Engineer: Let's begin with the sequences. The target is a bacterial plasmid stabilization system protein, possibly one domain of it: MNIKLITTIEYNQTFSRAYKKLSLKEKILAEKREKIFRQNAFDPKLKTHKLKGKLKDYWLFSITYSHRILFKFTIKGKVLFYDIGDHDIYQ
The binder is a nanobody, and this is the starting design: QVQLQESGGGLVQAGGSLRLSCAASGRTDSLKVMAWFRQTPGKEREFVAAINLETGNPLYADSVKGRLTISRGNAKNTVSLQMNVLKPDDTAVYYCAASRDYEIKEFDYWGQGTQVTVSS

Here is the predicted structure of the unmutated complex.
Amino acid sequence: MNIKLITTIEYNQTFSRAYKKLSLKEKILAEKREKIFRQNAFDPKLKTHKLKGKLKDYWLFSITYSHRILFKFTIKGKVLFYDIGDHDIYQ
Amino acid sequence: QVQLQESGGGLVQAGGSLRLSCAASGRTDSLKVMAWFRQTPGKEREFVAAINLETGNPLYADSVKGRLTISRGNAKNTVSLQMNVLKPDDTAVYYCAASRDYEIKEFDYWGQGTQVTVSS
Repeated sequence: MNIKLITTIEYNQTFSRAYKKLSLKEKILAEKREKIFRQNAFDPKLKTHKLKGKLKDYWLFSITYSHRILFKFTIKGKVLFYDIGDHDIYQ
Repeated sequence: QVQLQESGGGLVQAGGSLRLSCAASGRTDSLKVMAWFRQTPGKEREFVAAINLETGNPLYADSVKGRLTISRGNAKNTVSLQMNVLKPDDTAVYYCAASRDYEIKEFDYWGQGTQVTVSS
């Protein structure tokens, strides 16, 4: 069993600007997936995984087939959301 | 060391309710998460619910969502499991567990368990 509980989510400016550009449908899906993330960041529906290479220490979870949230776990169970967009945003 | 003590188990008729409690004692300042598991003979221990001790935010197994409620108790490092509309399938030994970390593959501490029996 893989459980990852969190305490708080913080949002940087890049995430906030990218979120603002999403369609209404995409925003609804993002909010639904963030709710799941707050319950268990490792919920299988999210396909949460750690990146390798130049973005090692960063993580992704899925909102749709194409859209992901880029984030880090920080201290004391805190999480910082860096960006949101299609899956090609971090190549 | 941390010791976990469950209470509140017993015999109840189907459709009834029970409230389980678990208290942690010892070096409890490092605990981040407490949880309930259950086990029937011959089966693997099944996750029931967990709670973030700092935020009170719960996590439930799909099989119990809507009927069982985990909450922080009145005393520090105490959690409870409110069990409503009980079914014979809920018959099990219920174990309290605790973790020092928010990321959990295995819980660090376990109680001895309390029997819950739901009769037809």

Analyst: Numbering runs sequentially along each chain, not by an antibody scheme. Everything said here about structure or binding is computed; none of it has been measured.

Engineer: Where does the nanobody sit?

Analyst: In the model, mostly along the target's first seven residues, M1 to T7, with F42, K76 and G77 nearby and R38, Q39 and N40 at one edge. From CDR3, the binder's Y102 and I104 make backbone-to-backbone hydrogen bonds with target L5 and I3, E103 forms a salt bridge with K4, and F107 rests on I3. From CDR2, the N52 side chain hydrogen-bonds to the backbone of I6, T55 touches T7, and L59 covers I3, L5, Q39 and N40. V33 in CDR1 meets L5, while framework F37 and F47 reach M1.

Engineer: The first candidate is T55V, in CDR2. How would it change the interaction with the target?

Analyst: It is predicted to strengthen it, so V55 joins the incumbent. Threonine lies against target T7, and valine does the same. Valine swaps a hydroxyl for a methyl, so a more hydrophobic contact may be what helps.

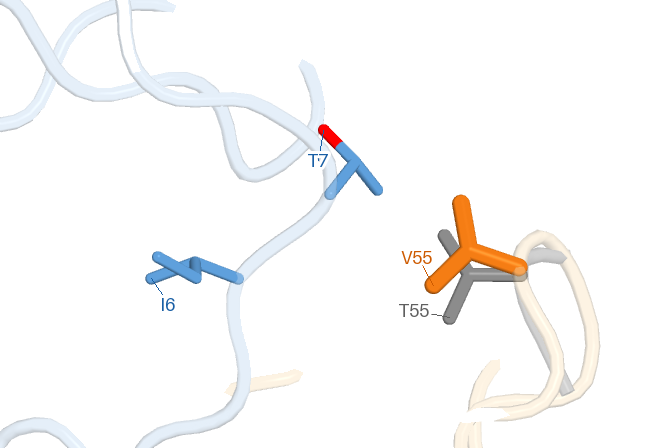
T55V beside target residues I6 and T7, with the old side chain in gray, the new one in orange and the target's residues in blue. Throughout, dashed lines are the polar contacts of just the one model drawn; the discussion ignores those that don't recur across predictions.

Engineer: Next is V33R, in CDR1. Does this mutation make a weaker binder of the target?

Analyst: Yes, a much weaker one by prediction, and the incumbent stays. V33 nestles against target L5; for R33 the model offers no trustworthy placement. A long, charged side chain is probably a poor partner for leucine.

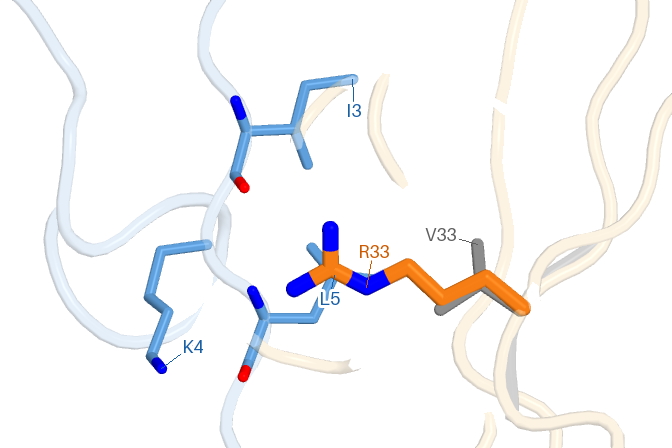
V33R laid onto the earlier design's pose, near target residues I3, K4 and L5.

Engineer: How should the E103M candidate, in CDR3, be ranked against the incumbent?

Analyst: Far below it, by prediction, so E103 remains. Glutamate touches target K4 and F42 and forms a salt bridge with K4. Methionine has no charge to offer that lysine, which likely accounts for much of the loss, though its own contacts can't be read with confidence.

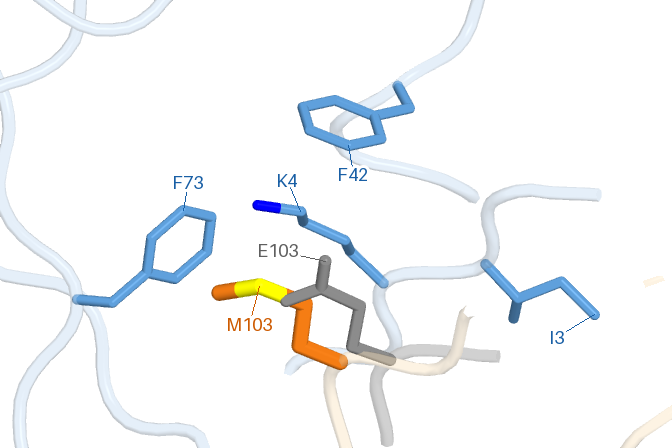
E103M near target residues I3, K4, F42 and F73.

Engineer: True or false: L59A/I104Y, one mutation in CDR2 and one in CDR3, makes a weaker binder.

Analyst: True; it is predicted to be far weaker, and neither mutation is kept. In the incumbent, L59 now covers target I3 and N40, while I104 lies on I3 and bonds to it through the backbone. The new contacts are unresolved. Alanine gives up hydrophobic bulk and tyrosine adds size, but the pair can't say which matters more.

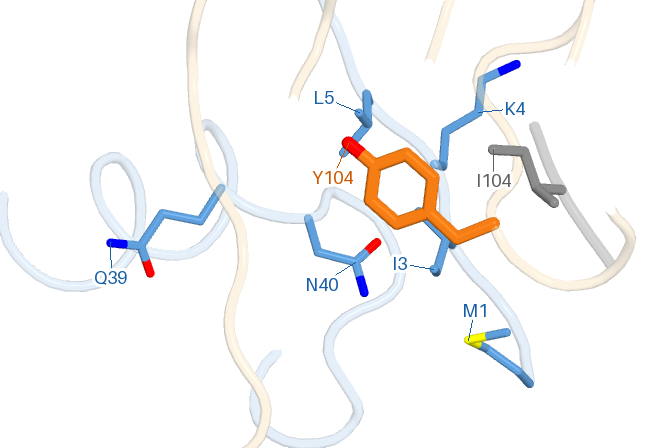
I104Y laid onto the earlier design's pose, near target residues M1, I3, K4, L5, Q39 and N40.

Engineer: Back to CDR1 with V33I. Would it tighten or loosen the grip on the target?

Analyst: Loosen it, and by a large margin in the predictions; valine stays. Isoleucine is as hydrophobic as valine, so polarity can't be the reason here. It is one carbon larger, and there may be little spare room beside target L5, but the model gives no dependable contacts to confirm that.

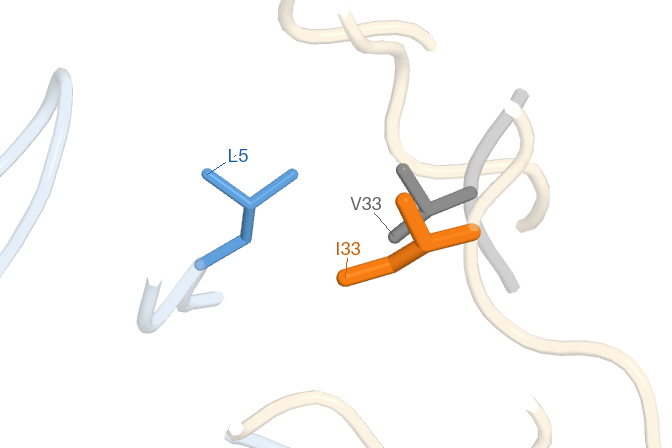
V33I near target residue L5.

Engineer: How would E103R change the interaction?

Analyst: It is expected to weaken it severely, and the incumbent is unchanged. E103 pairs with target K4 and also touches F42. Arginine puts a positive charge where the negative one was, so repulsion from K4 is the likely problem, even though the arginine's position is uncertain.

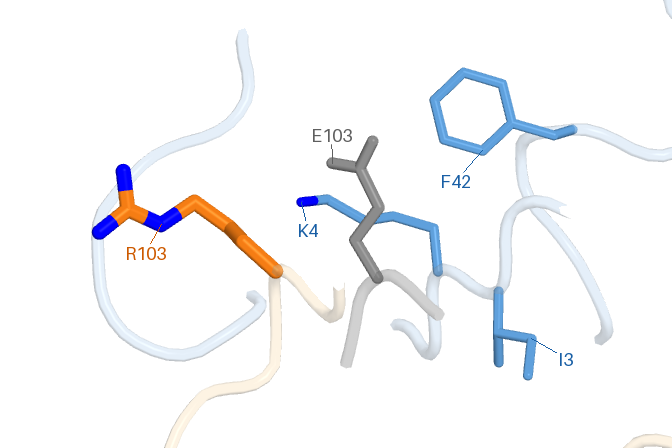
E103R near target residues I3, K4 and F42.

Engineer: Now L59N/Y102M, again pairing CDR2 with CDR3. Is this a weaker binder?

Analyst: Yes, much weaker as modelled, so both original residues stay. L59 covers target I3 and N40; Y102 spreads over L5, T7, K76 and G77 and bonds to L5 through its backbone. Asparagine is polar and methionine lacks an aromatic ring, so either could hurt, and with neither new contact resolved the blame can't be divided.

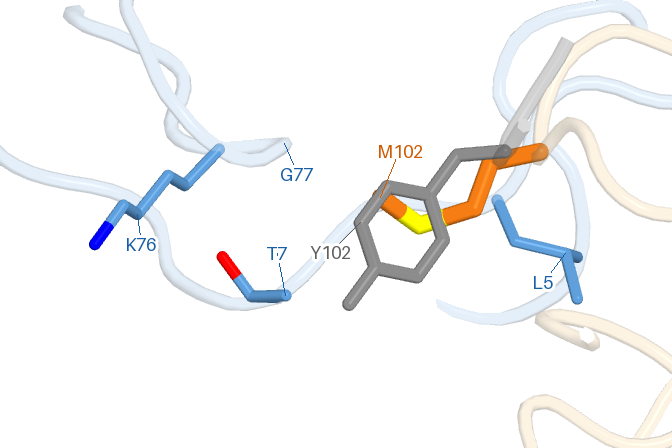
Y102M near target residues L5, T7, K76 and G77.

Engineer: Where does V55E/P58S, both in CDR2, rank against the incumbent?

Analyst: Far below it in the predictions; V55 and P58 stay. The contacts don't explain the drop: residue 55 still rests on target T7, and residue 58 still only grazes Q39. Placing a charge at 55 is a plausible cause, but P58S is never tested separately.

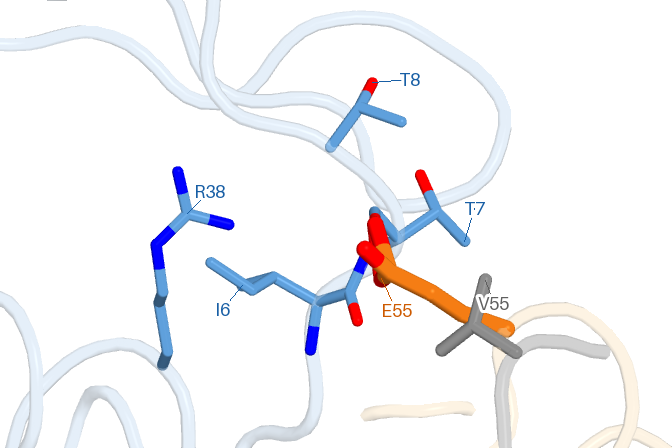
V55E near target residues I6, T7, T8 and R38.

Engineer: True or false: N52R, in CDR2, makes a weaker binder.

Analyst: True, and the predicted loss is large, so asparagine is retained. Oddly, R52 keeps the side-chain hydrogen bond to the backbone of target I6 and adds contact with L5 and I6. The contact list therefore doesn't explain the result; the cost of fitting a bulky, charged side chain there is one possibility.

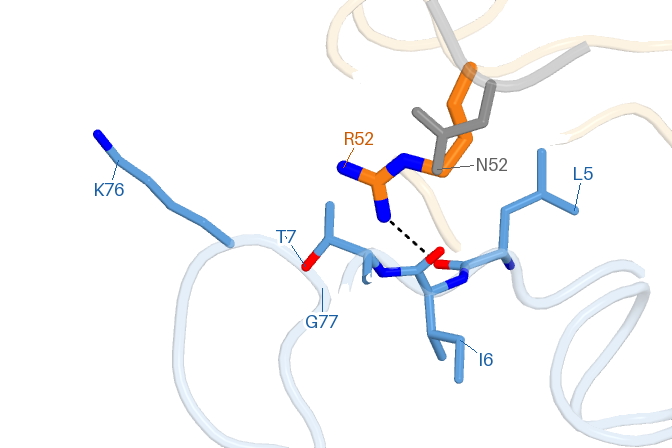
N52R near target residues L5, I6, T7, K76 and G77.

Engineer: Would N52S/Y102E tighten or loosen the grip?

Analyst: Loosen it greatly, according to the predictions, and neither mutation is adopted. N52 holds the backbone of target I6, and Y102 covers L5, T7, K76 and G77. Serine is shorter than asparagine, and glutamate trades an aromatic ring for a charge. Either could be harmful, but the replacements have no reliable pose and the pair isn't separated.

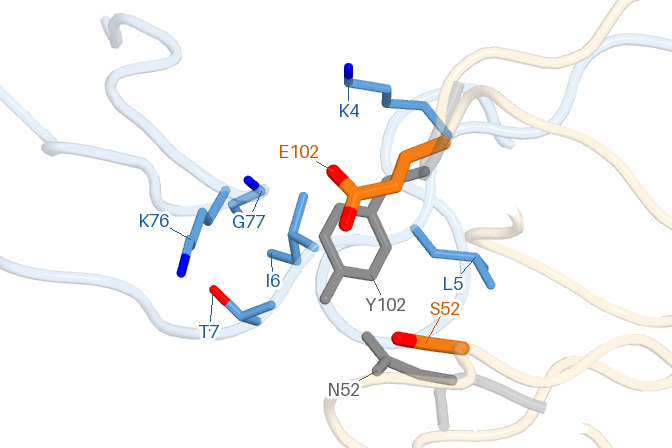
Y102E and N52S near target residues K4, L5, I6, T7, K76 and G77.

Engineer: L59F comes alone this time. How would it change the interaction?

Analyst: It is predicted to weaken it badly, so L59 stays. Leucine sits on target I3 and N40. Phenylalanine is also hydrophobic, but it is bulkier and flat, so shape or size is the likelier difficulty. The model can't place it firmly enough to show more.

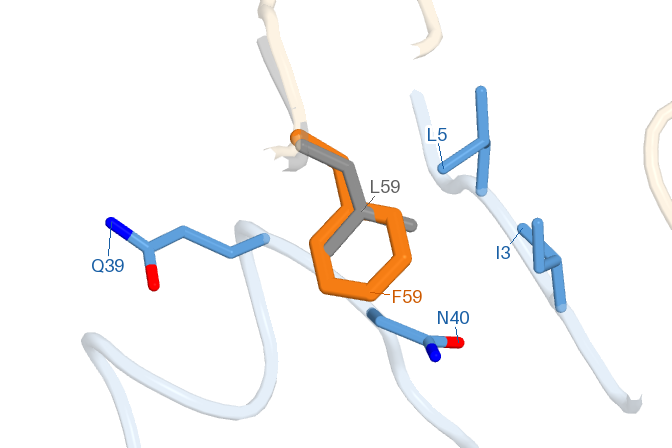
L59F near target residues I3, L5, Q39 and N40.

Engineer: The next candidate is K32A/N57I, in CDR1 and CDR2. Is it a weaker binder of the target?

Analyst: Not weaker; far stronger, in the predictions, and both mutations enter the incumbent. K32 has no steady partner, while A32 lightly touches target L5. N57 only grazes I6 and R38, whereas I57 rests firmly on R38 and Q39. Elsewhere, I104 gains contact with L5 and F47 loses I3. The added hydrophobic contact at 57 may help, but the two mutations aren't tested apart.

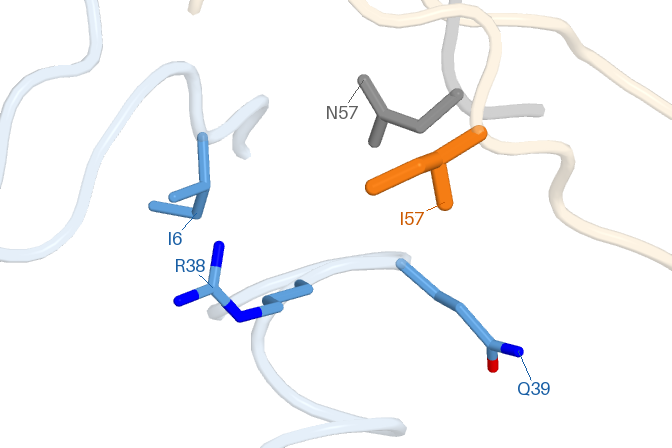
N57I near target residues I6, R38 and Q39.

Engineer: How should I104W, in CDR3, be ranked against this incumbent?

Analyst: Far below it, as predicted, and isoleucine stays. I104 now touches target I3 and L5 besides its backbone bond to I3. Tryptophan is hydrophobic but much larger, so crowding is a reasonable inference, though its contacts remain undefined.

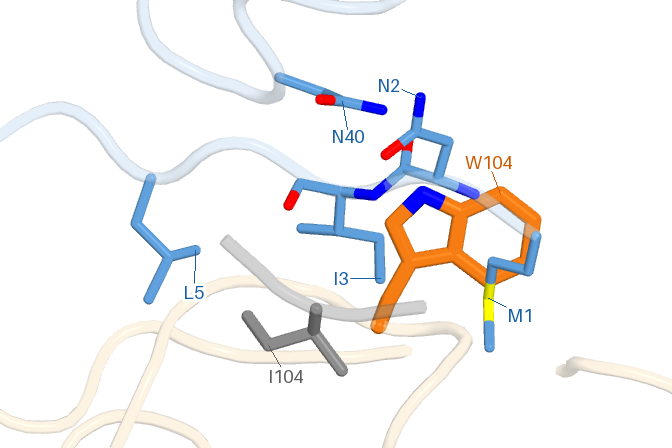
I104W laid onto the earlier design's pose, near target residues M1, N2, I3, L5 and N40.

Engineer: True or false: R100G/I104V, both in CDR3, makes a weaker binder.

Analyst: False; it is predicted to be a stronger one, and both mutations are carried forward. Residue 100 has no steady target contact before or after. V104 keeps the backbone bond to target I3 but loses the side-chain contact with I3 and L5. The contacts don't account for the gain, and it can't be assigned to either mutation.

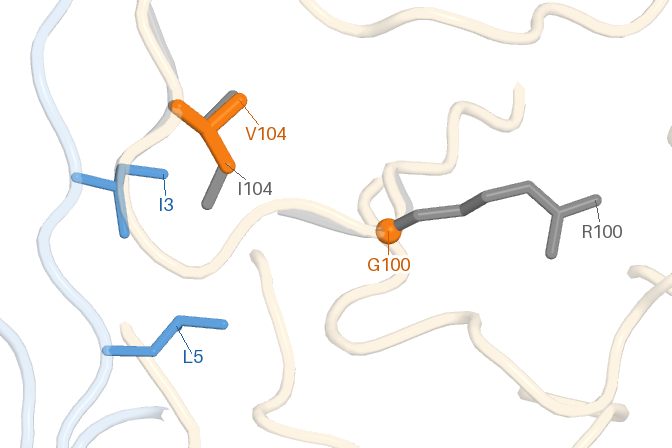
I104V and R100G near target residues I3 and L5.

Engineer: V55T puts the original threonine back. Does it tighten or loosen the grip?

Analyst: Neither, by prediction; it ranks about level, and the incumbent keeps V55. Both side chains rest on target T7. They are similar in size, which may be why the exchange matters so little in this improved design.

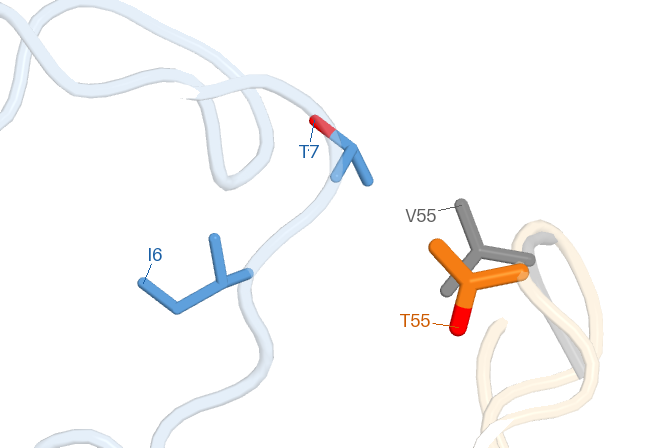
V55T near target residues I6 and T7.

Engineer: How would A32G, in CDR1, change the interaction?

Analyst: It is expected to weaken it, plainly though not drastically, so A32 stays. Either residue just brushes target L5, but Y102 loses its contact with T7. Glycine has no side chain and is more flexible, which may loosen the loop.

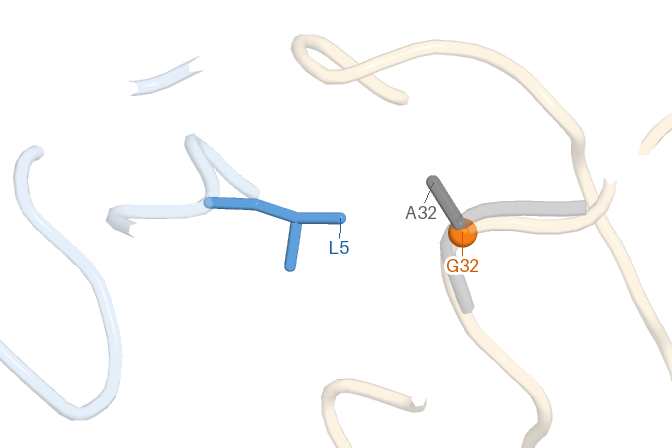
A32G near target residue L5.

Engineer: And N52Y/L59S, both in CDR2: a weaker binder?

Analyst: Yes, far weaker in the predictions, and neither is adopted. N52 bonds to the backbone of target I6, and L59 covers I3 and N40. Tyrosine is much bulkier than asparagine, and serine is small and polar where leucine is greasy. Neither has a settled pose, so their shares of the loss stay unknown.

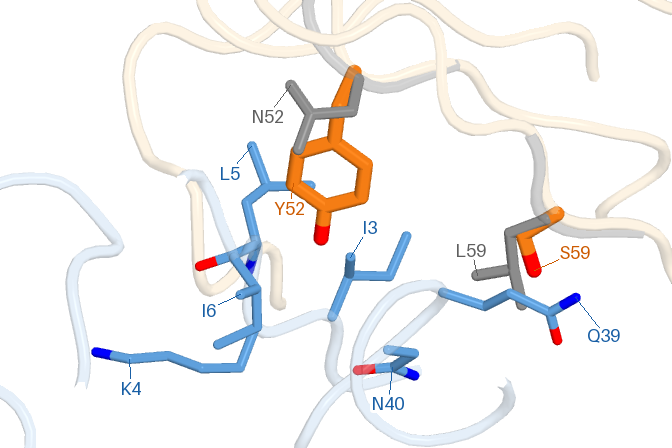
L59S and N52Y laid onto the earlier design's pose, near target residues I3, K4, L5, I6, Q39 and N40.

Engineer: Which design finishes as the overall best?

Analyst: The incumbent carrying K32A, T55V, N57I, R100G and I104V, predicted to bind far better than the start: QVQLQESGGGLVQAGGSLRLSCAASGRTDSLAVMAWFRQTPGKEREFVAAINLEVGIPLYADSVKGRLTISRGNAKNTVSLQMNVLKPDDTAVYYCAASGDYEVKEFDYWGQGTQVTVSS

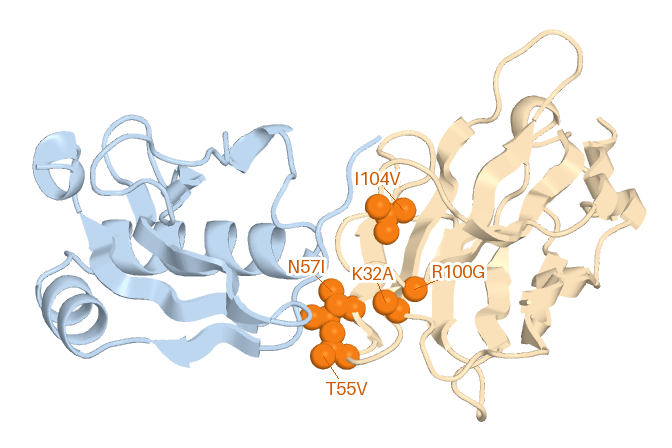
The whole final complex, with the target in pale blue, the binder in pale orange and the side chains that differ from the start as orange spheres.

Engineer: So what does this target want from a binder?

Analyst: The predictions favor a CDR3 that lines up with the target's first residues, with backbone bonds from positions 102 and 104 to L5 and I3. Position 103 should be negative, since both a neutral and a positive replacement lose the match to K4. At 104, a modest hydrophobic residue is favored; tryptophan alone fares badly, and tyrosine does so in a pair. Keeping Y102 is the safe choice, though its replacements are only tried in pairs.

Engineer: And the other loops?

Analyst: Keep valine at 33, where even isoleucine is costly, and leucine at 59, where phenylalanine alone fails and smaller or polar residues fail in pairs. Keep N52 for its bond to I6; arginine retains that bond and still ranks far worse. Position 55 accepts valine or threonine, but a charge there looks risky. Isoleucine at 57 and alanine at 32 are favored together, and glycine at 32 is a step back. Above all, avoid adding bulk or charge where the binder meets the target's first residues, and don't take a longer contact list as proof of better binding.